# An antibody Fv against a DinB superfamily protein

The starting design was an antibody Fv whose heavy chain (HC) and light chain (LC) lay across helices and loops of a DinB superfamily protein from Chloroflexota. All structures and binding outcomes here were predicted by computer, not measured.

Target: MDALLRRLDSTLEDLRWALAQVPPEREARRPPPALGEWSVRRHLYHLWFYEHHIALPQMRYALGLQGPLLPGEVPDEDLAWPREIPAARWLEQLEAVRRETIALARPLPPEVWTRPVSGTVWGTRTLAWIVTKTLQHTYEHMTTILQIALFWEMAAAFEPRWMAE

Starting design: VH: EVQLVQSGAEVKKPGSSVKVSCKASGYNFTSRGISWVRQAPGQGLEWMGVINPGSGYTNYAQKFQGRVTITADESTSTAYMELSSLRSEDTAVYYCARGLFWSNIILGYWGQGTLVTVSS VL: NFMLTQPHSVSESPGKTVTISCTRSSGSISIGYFQWYQQRPGSAPTTVIYEAYSRPSGVPDRFSGSIDSSSNSASLTISGLKTEDEADYYCQSSDRSLNIAVFGGGTKLTVL

Predicted starting complex, target first:
Amino acid sequence: MDALLRRLDSTLEDLRWALAQVPPEREARRPPPALGEWSVRRHLYHLWFYEHHIALPQMRYALGLQGPLLPGEVPDEDLAWPREIPAARWLEQLEAVRRETIALARPLPPEVWTRPVSGTVWGTRTLAWIVTKTLQHTYEHMTTILQIALFWEMAAAFEPRWMAE
Amino acid sequence: EVQLVQSGAEVKKPGSSVKVSCKASGYNFTSRGISWVRQAPGQGLEWMGVINPGSGYTNYAQKFQGRVTITADESTSTAYMELSSLRSEDTAVYYCARGLFWSNIILGYWGQGTLVTVSS
Amino acid sequence: NFMLTQPHSVSESPGKTVTISCTRSSGSISIGYFQWYQQRPGSAPTTVIYEAYSRPSGVPDRFSGSIDSSSNSASLTISGLKTEDEADYYCQSSDRSLNIAVFGGGTKLTVL
């Protein structure tokens, strides 16, 4: 599992680079609708929110360190979102929670990684699946941030007039 | 409605033990950890430890390691904190607390407190 | 092992704004593990800010939190001060283990 953890850690550098491709004046703005409903800042907050409130708690549940994640045990993501915090700040916080994820996972023996765990928010899953999902999720939002950086002008040019208002 | 109701005040002699109870209601007792925090007269808050009632997992502050035992009884939805080898410095109000969310750190629901007085 | 340092007391007049600081001695402050609690005399603490910036339901929006990374500190700001805000305020952060909580020494707020 060392290779998985190295990949998980390396995505932070890639994400930082992707964020740097977004003009600073666009970071807080919603993109043209074809590129989704969330600003780049909202995507970075979401990555932190997911790992801090979902992925890491599910790892801890799988390890017997806390109970299952039940309805109402996660804050409302939109209501909790402090909109004024810049994306670079969320990236720093994501780096911190990612270090917690890796520190929790690194000392675990191989049989713990493949043991089925019932009652996760995704049903019966392994720890390997949960950590791999965190990696996939990071790639998903990084790709979206790059699409926002690359296609803003094109998407805006084809936006219906009523949507621009 | 989440409620945490603690046992009544106690007067203890140095060297003895105290066991404070915390009865939980209004939620699934095994879904959230119960933390214990104390406050000496005129002093600040001091975290003592936590139990996850579902798994039995416990963790204690280093200062109390070896003197504190936190337990839970699922059948009565009650957590307990036992502090042994009491000293006069252990005179404090002892609180149980549950997380606002899944986290054992964000303490959103608090018991009313239990005064434990240790005097010779 | 880290400590959280708060001023012992602060005071301000009704209607004004006060800021209570909390400095972490080592290790960076994490948004996800930083809280503020209010404790009125004779009462149990209540959460006024969780995760550095967020208010629980029922906490007025005149309570706000912030972090200053350069000084490794956090702040609780209370605007439009009311006499009912007179209380002790505690910051709290966590050790890297997620199961260890550390409180600041507390700040007594007096509303004159």

Numbering ran sequentially along each chain. The HC followed the target loop from G64 to P75, where HC R32 formed a salt bridge with target E73, while HC W102 also reached the helix bearing target H52 and H53. LC E51 hydrogen-bonded to both histidines, LC Y33 lay against target H52 and E100, and LC I31 rested on target W90 and Q93.

Each variant was compared with the best design so far, called the reference.

## 1. LC I29Q

LC I29Q, in CDR-L1, brought a large predicted loss. The isoleucine had only grazed target Q93, yet with glutamine the Fv could not be placed confidently. The hydrophobic side chain may have supported the loop's shape.

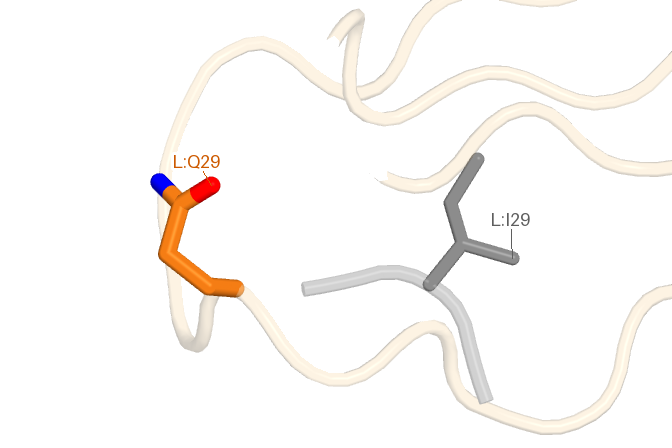
LC I29Q is overlaid on the reference pose, with the old side chain gray and the new one orange; target residues, blue elsewhere, are too distant to appear. Only one of the repeated predictions is pictured each time, with dashes for its possible hydrogen bonds; some don't hold up in repeat predictions, and the text doesn't count them.

## 2. LC Y33R

LC Y33R, also in CDR-L1, was predicted to bind far worse. Tyrosine had contacted target H52 and hydrogen-bonded to target E100; arginine gave no reliable pose. A charge complementary to that glutamate was apparently not enough.

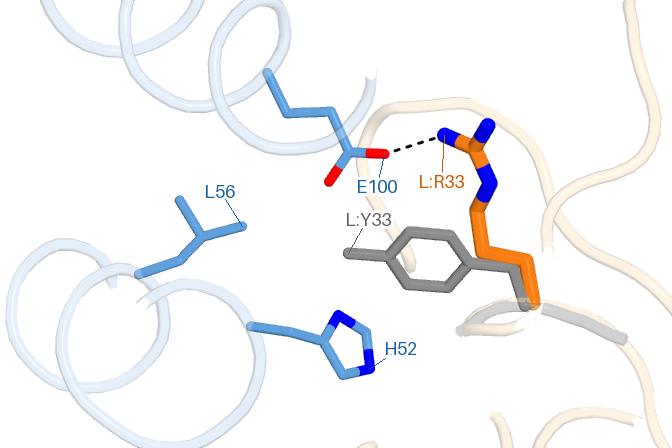
LC Y33R is shown with target H52, L56 and E100.

## 3. HC N104D

HC N104D, in CDR-H3, came out ahead in the prediction and became the reference. Asparagine had made no consistent contact, whereas aspartate brushed target L65. Elsewhere, LC R96 settled against target E100 and LC L98 left target R60. So light a touch suggested an indirect benefit, perhaps through loop positioning.

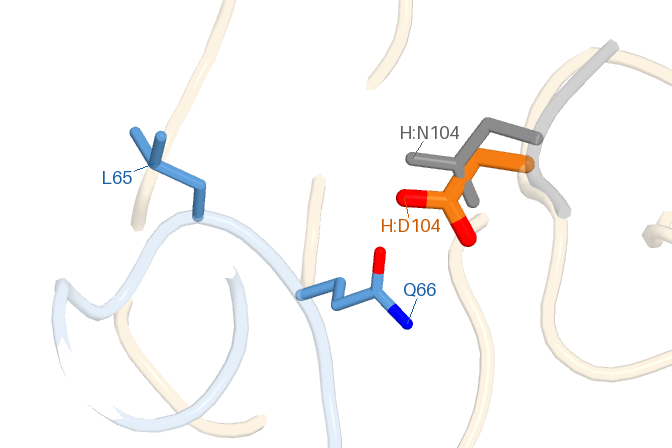
HC N104D is shown with target L65 and Q66.

## 4. LC G32Y

The CDR-L1 mutation LC G32Y was predicted to impair binding severely. Glycine had sat just within reach of target W48 and H52, and tyrosine left the pose uncertain. There may have been no room for a ring, or the loop may have needed glycine's backbone freedom.

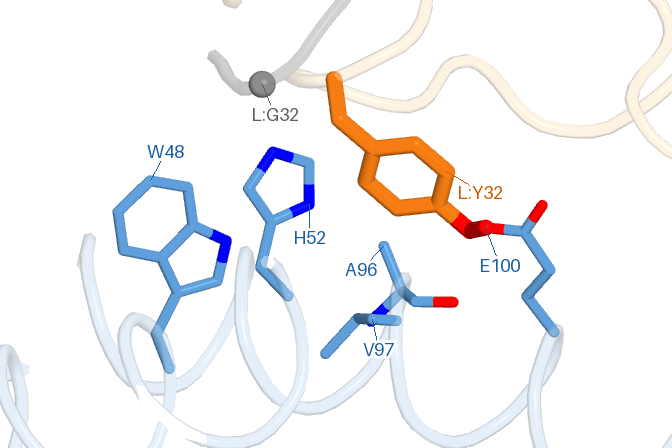
LC G32Y appears with target W48, H52, A96, V97 and E100.

## 5. HC D104T

HC D104T fell far behind in the prediction. The faint contact with target L65 disappeared, along with LC R96's contact with target E100 and a hydrogen bond from LC S69 to target R89. Since aspartate outperformed both neutral residues, its charge may have helped arrange CDR-H3.

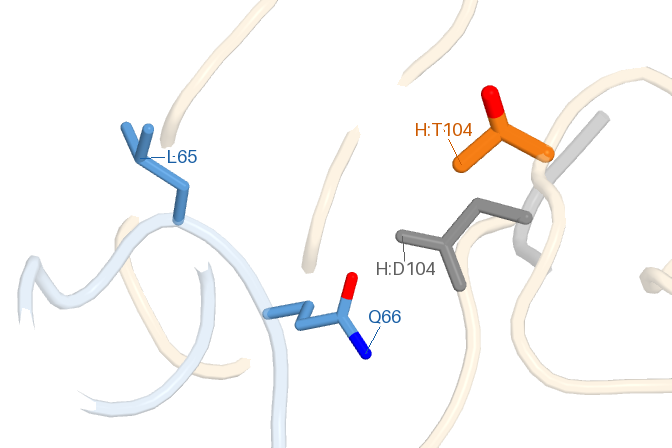
HC D104T appears with target L65 and Q66.

## 6. LC Y33V

A large predicted loss followed LC Y33V. Valine still touched target H52 but no longer reached target E100. The pose shifted, HC F101 changed partners, and hydrogen bonds from HC S55 to target G64 and HC W102 to target H53 were lost. This position seemed to influence how both chains sat.

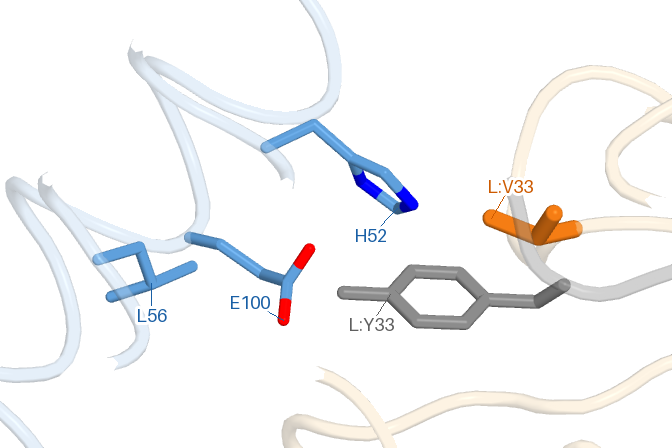
LC Y33V is drawn with target H52, L56 and E100.

## 7. LC I31Q

With LC I31Q, in CDR-L1, the Fv was predicted to bind much worse. Isoleucine had nestled against target W90 and Q93, its backbone hydrogen-bonding to the latter. Glutamine yielded no dependable placement, plausibly because a polar amide suited the tryptophan surface poorly.

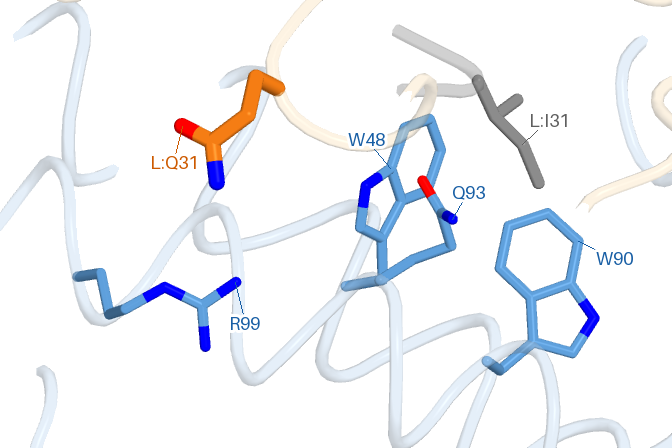
LC I31Q is overlaid on the reference pose beside target W48, W90, Q93 and R99.

## 8. LC S54M

LC S54M, in CDR-L2, came out behind in the prediction. Serine had only skimmed target A80 in the reference, while methionine packed against it. The added contact did not explain the loss.

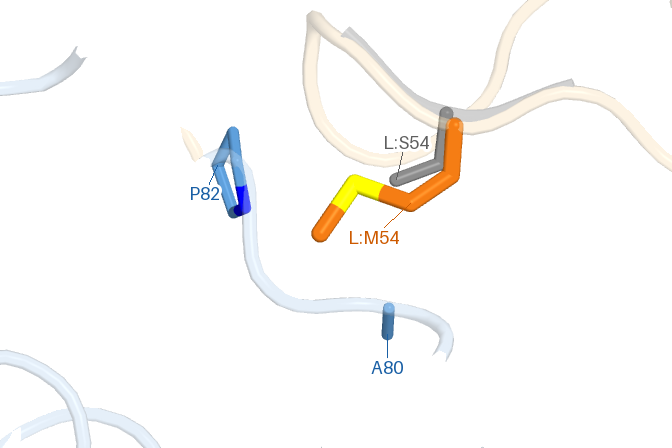
LC S54M is shown with target A80 and P82.

## 9. LC Y33R

LC Y33R, now on the reference carrying HC D104, again produced a large predicted loss. Tyrosine's contacts with target H52 and E100 gave way to an uncertain pose, so the altered CDR-H3 had not made arginine acceptable.

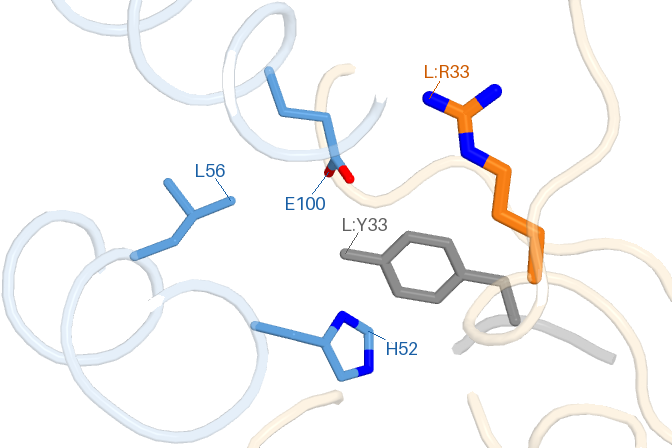
LC Y33R appears with target H52, L56 and E100.

## 10. HC S31N

HC S31N, in CDR-H1, was predicted to improve binding and was carried forward in the new reference. Serine had rested on target L70; asparagine lay against target P68 instead, and neighbouring HC R32 gained a hydrogen bond to that proline's backbone. A better fit between the two loops may have accounted for the gain.

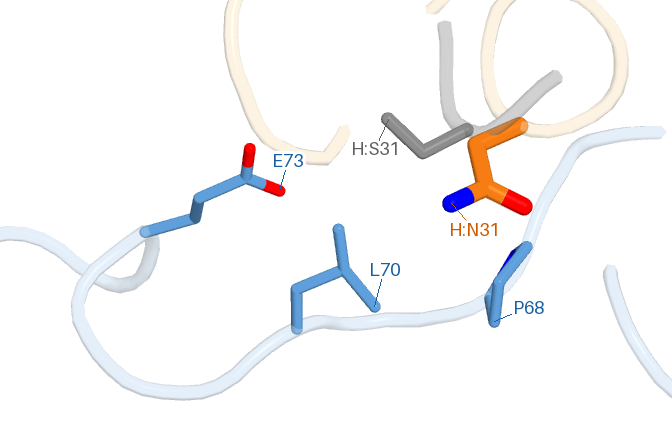
HC S31N is drawn with target P68, L70 and E73.

## 11. LC R96S

LC R96S, in CDR-L3, left predicted binding about level and was not kept. Serine retained the contact with target E100 and removed a positive charge near target R60. LC Y33 gained a hydrogen bond to that arginine, while HC S55 stopped packing against target G64. These changes may have cancelled out.

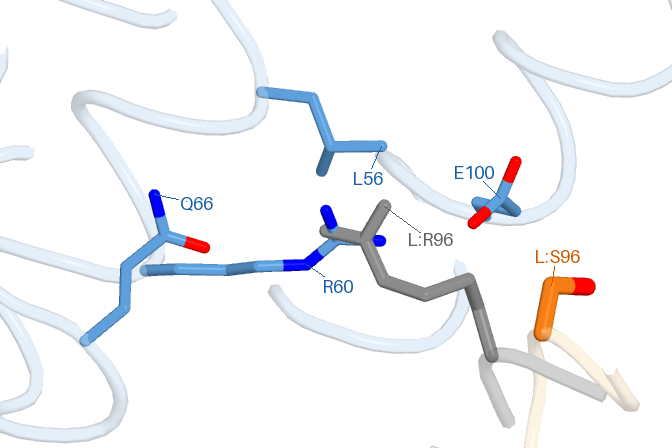
LC R96S is shown with target L56, R60, Q66 and E100.

## 12. LC I29T

LC I29T was predicted to impair binding greatly. In this reference, the isoleucine's backbone hydrogen-bonded to target Q93, which threonine only grazed. LC R96 gained contacts with target H52 and L56, without rescuing the variant. Both polar replacements had fared poorly, consistent with isoleucine supporting CDR-L1 from within.

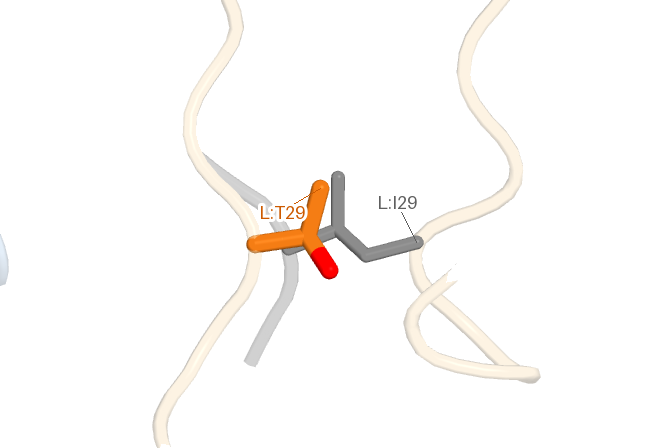
LC I29T is shown with no target residue near enough to draw.

## 13. LC Y33E

LC Y33E came out about even in the prediction, and the reference stayed. Glutamate kept the contact with target H52 but replaced the hydrogen bond to target E100 with a nearby like charge. Meanwhile, LC R96 moved away from target R60 and E100 to hydrogen-bond with target H52 and rest on target L56. That rearrangement, not seen with valine, may have compensated.

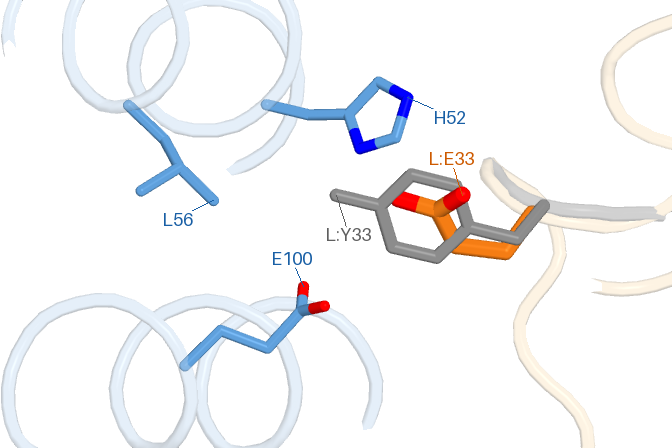
LC Y33E appears with target H52, L56 and E100.

## 14. HC N52T

Predicted binding was essentially unchanged by HC N52T, in CDR-H2, and it was not adopted. Threonine preserved the contact with target Q66 and hydrogen-bonded to the backbone of target L65 instead of G64. Either small polar residue seemed able to hold this loop.

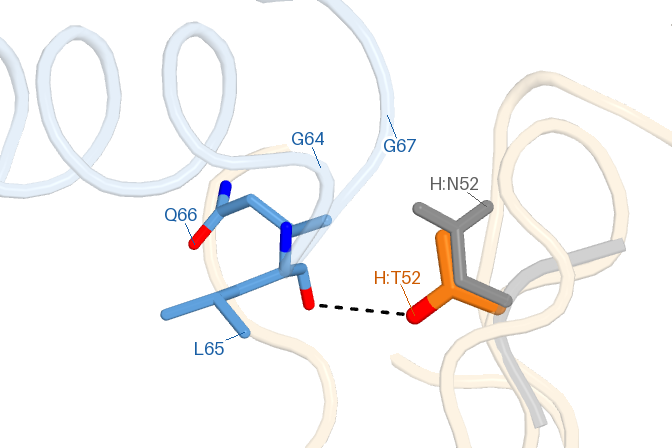
HC N52T is drawn with target G64, L65, Q66 and G67.

## 15. LC I31L

LC I31L was predicted to bind worse. Leucine kept the packing against target W48, W90 and Q93 and the backbone hydrogen bond to Q93, so the contacts offered no explanation. Isoleucine's branching may have fitted more closely.

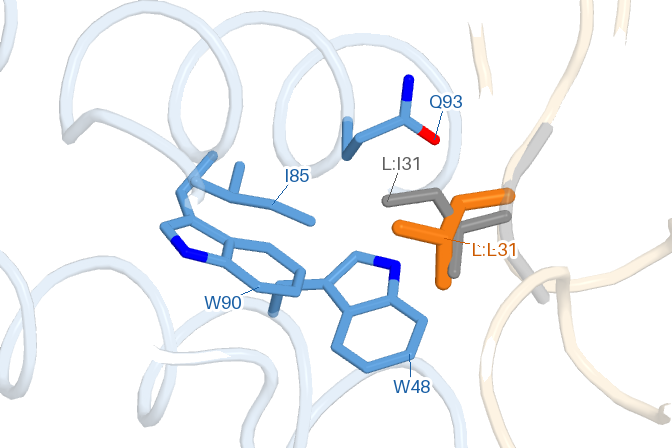
LC I31L is shown with target W48, I85, W90 and Q93.

## The final design and what the target favored

The best design was variant 10, carrying HC N104D and HC S31N. It was predicted to bind far better than the start, with a confidently modelled interface.

Final design: VH: EVQLVQSGAEVKKPGSSVKVSCKASGYNFTNRGISWVRQAPGQGLEWMGVINPGSGYTNYAQKFQGRVTITADESTSTAYMELSSLRSEDTAVYYCARGLFWSDIILGYWGQGTLVTVSS VL: NFMLTQPHSVSESPGKTVTISCTRSSGSISIGYFQWYQQRPGSAPTTVIYEAYSRPSGVPDRFSGSIDSSSNSASLTISGLKTEDEADYYCQSSDRSLNIAVFGGGTKLTVL

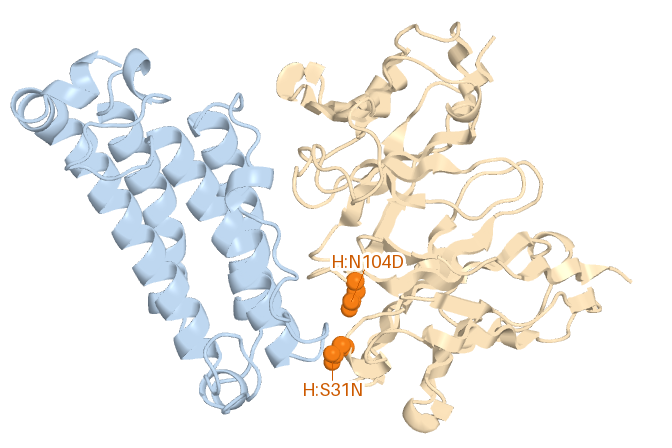
The final complex is shown with the target pale blue, the binder pale orange, and the side chains of HC N31 and HC D104 as orange spheres.

In the HC, the predictions favored aspartate at 104 and asparagine at 31, beside target P68, and accepted either asparagine or threonine at 52. The modelled interface also rested on residues that were never varied: HC R32 paired with target E73, aromatic HC W102 against target H53 and P57, and LC E51 hydrogen-bonded to target H52 and H53.

In the LC, they favored isoleucine at 29, isoleucine at 31 against target W48 and W90, and glycine at 32. LC 33, beside target H52, accepted tyrosine or glutamate, and LC 96 accepted arginine or serine. The predictions argued against polar replacements at LC 29, glutamine or even leucine at LC 31, a bulky ring at LC 32, arginine or valine at LC 33, methionine at LC 54, and threonine at HC 104.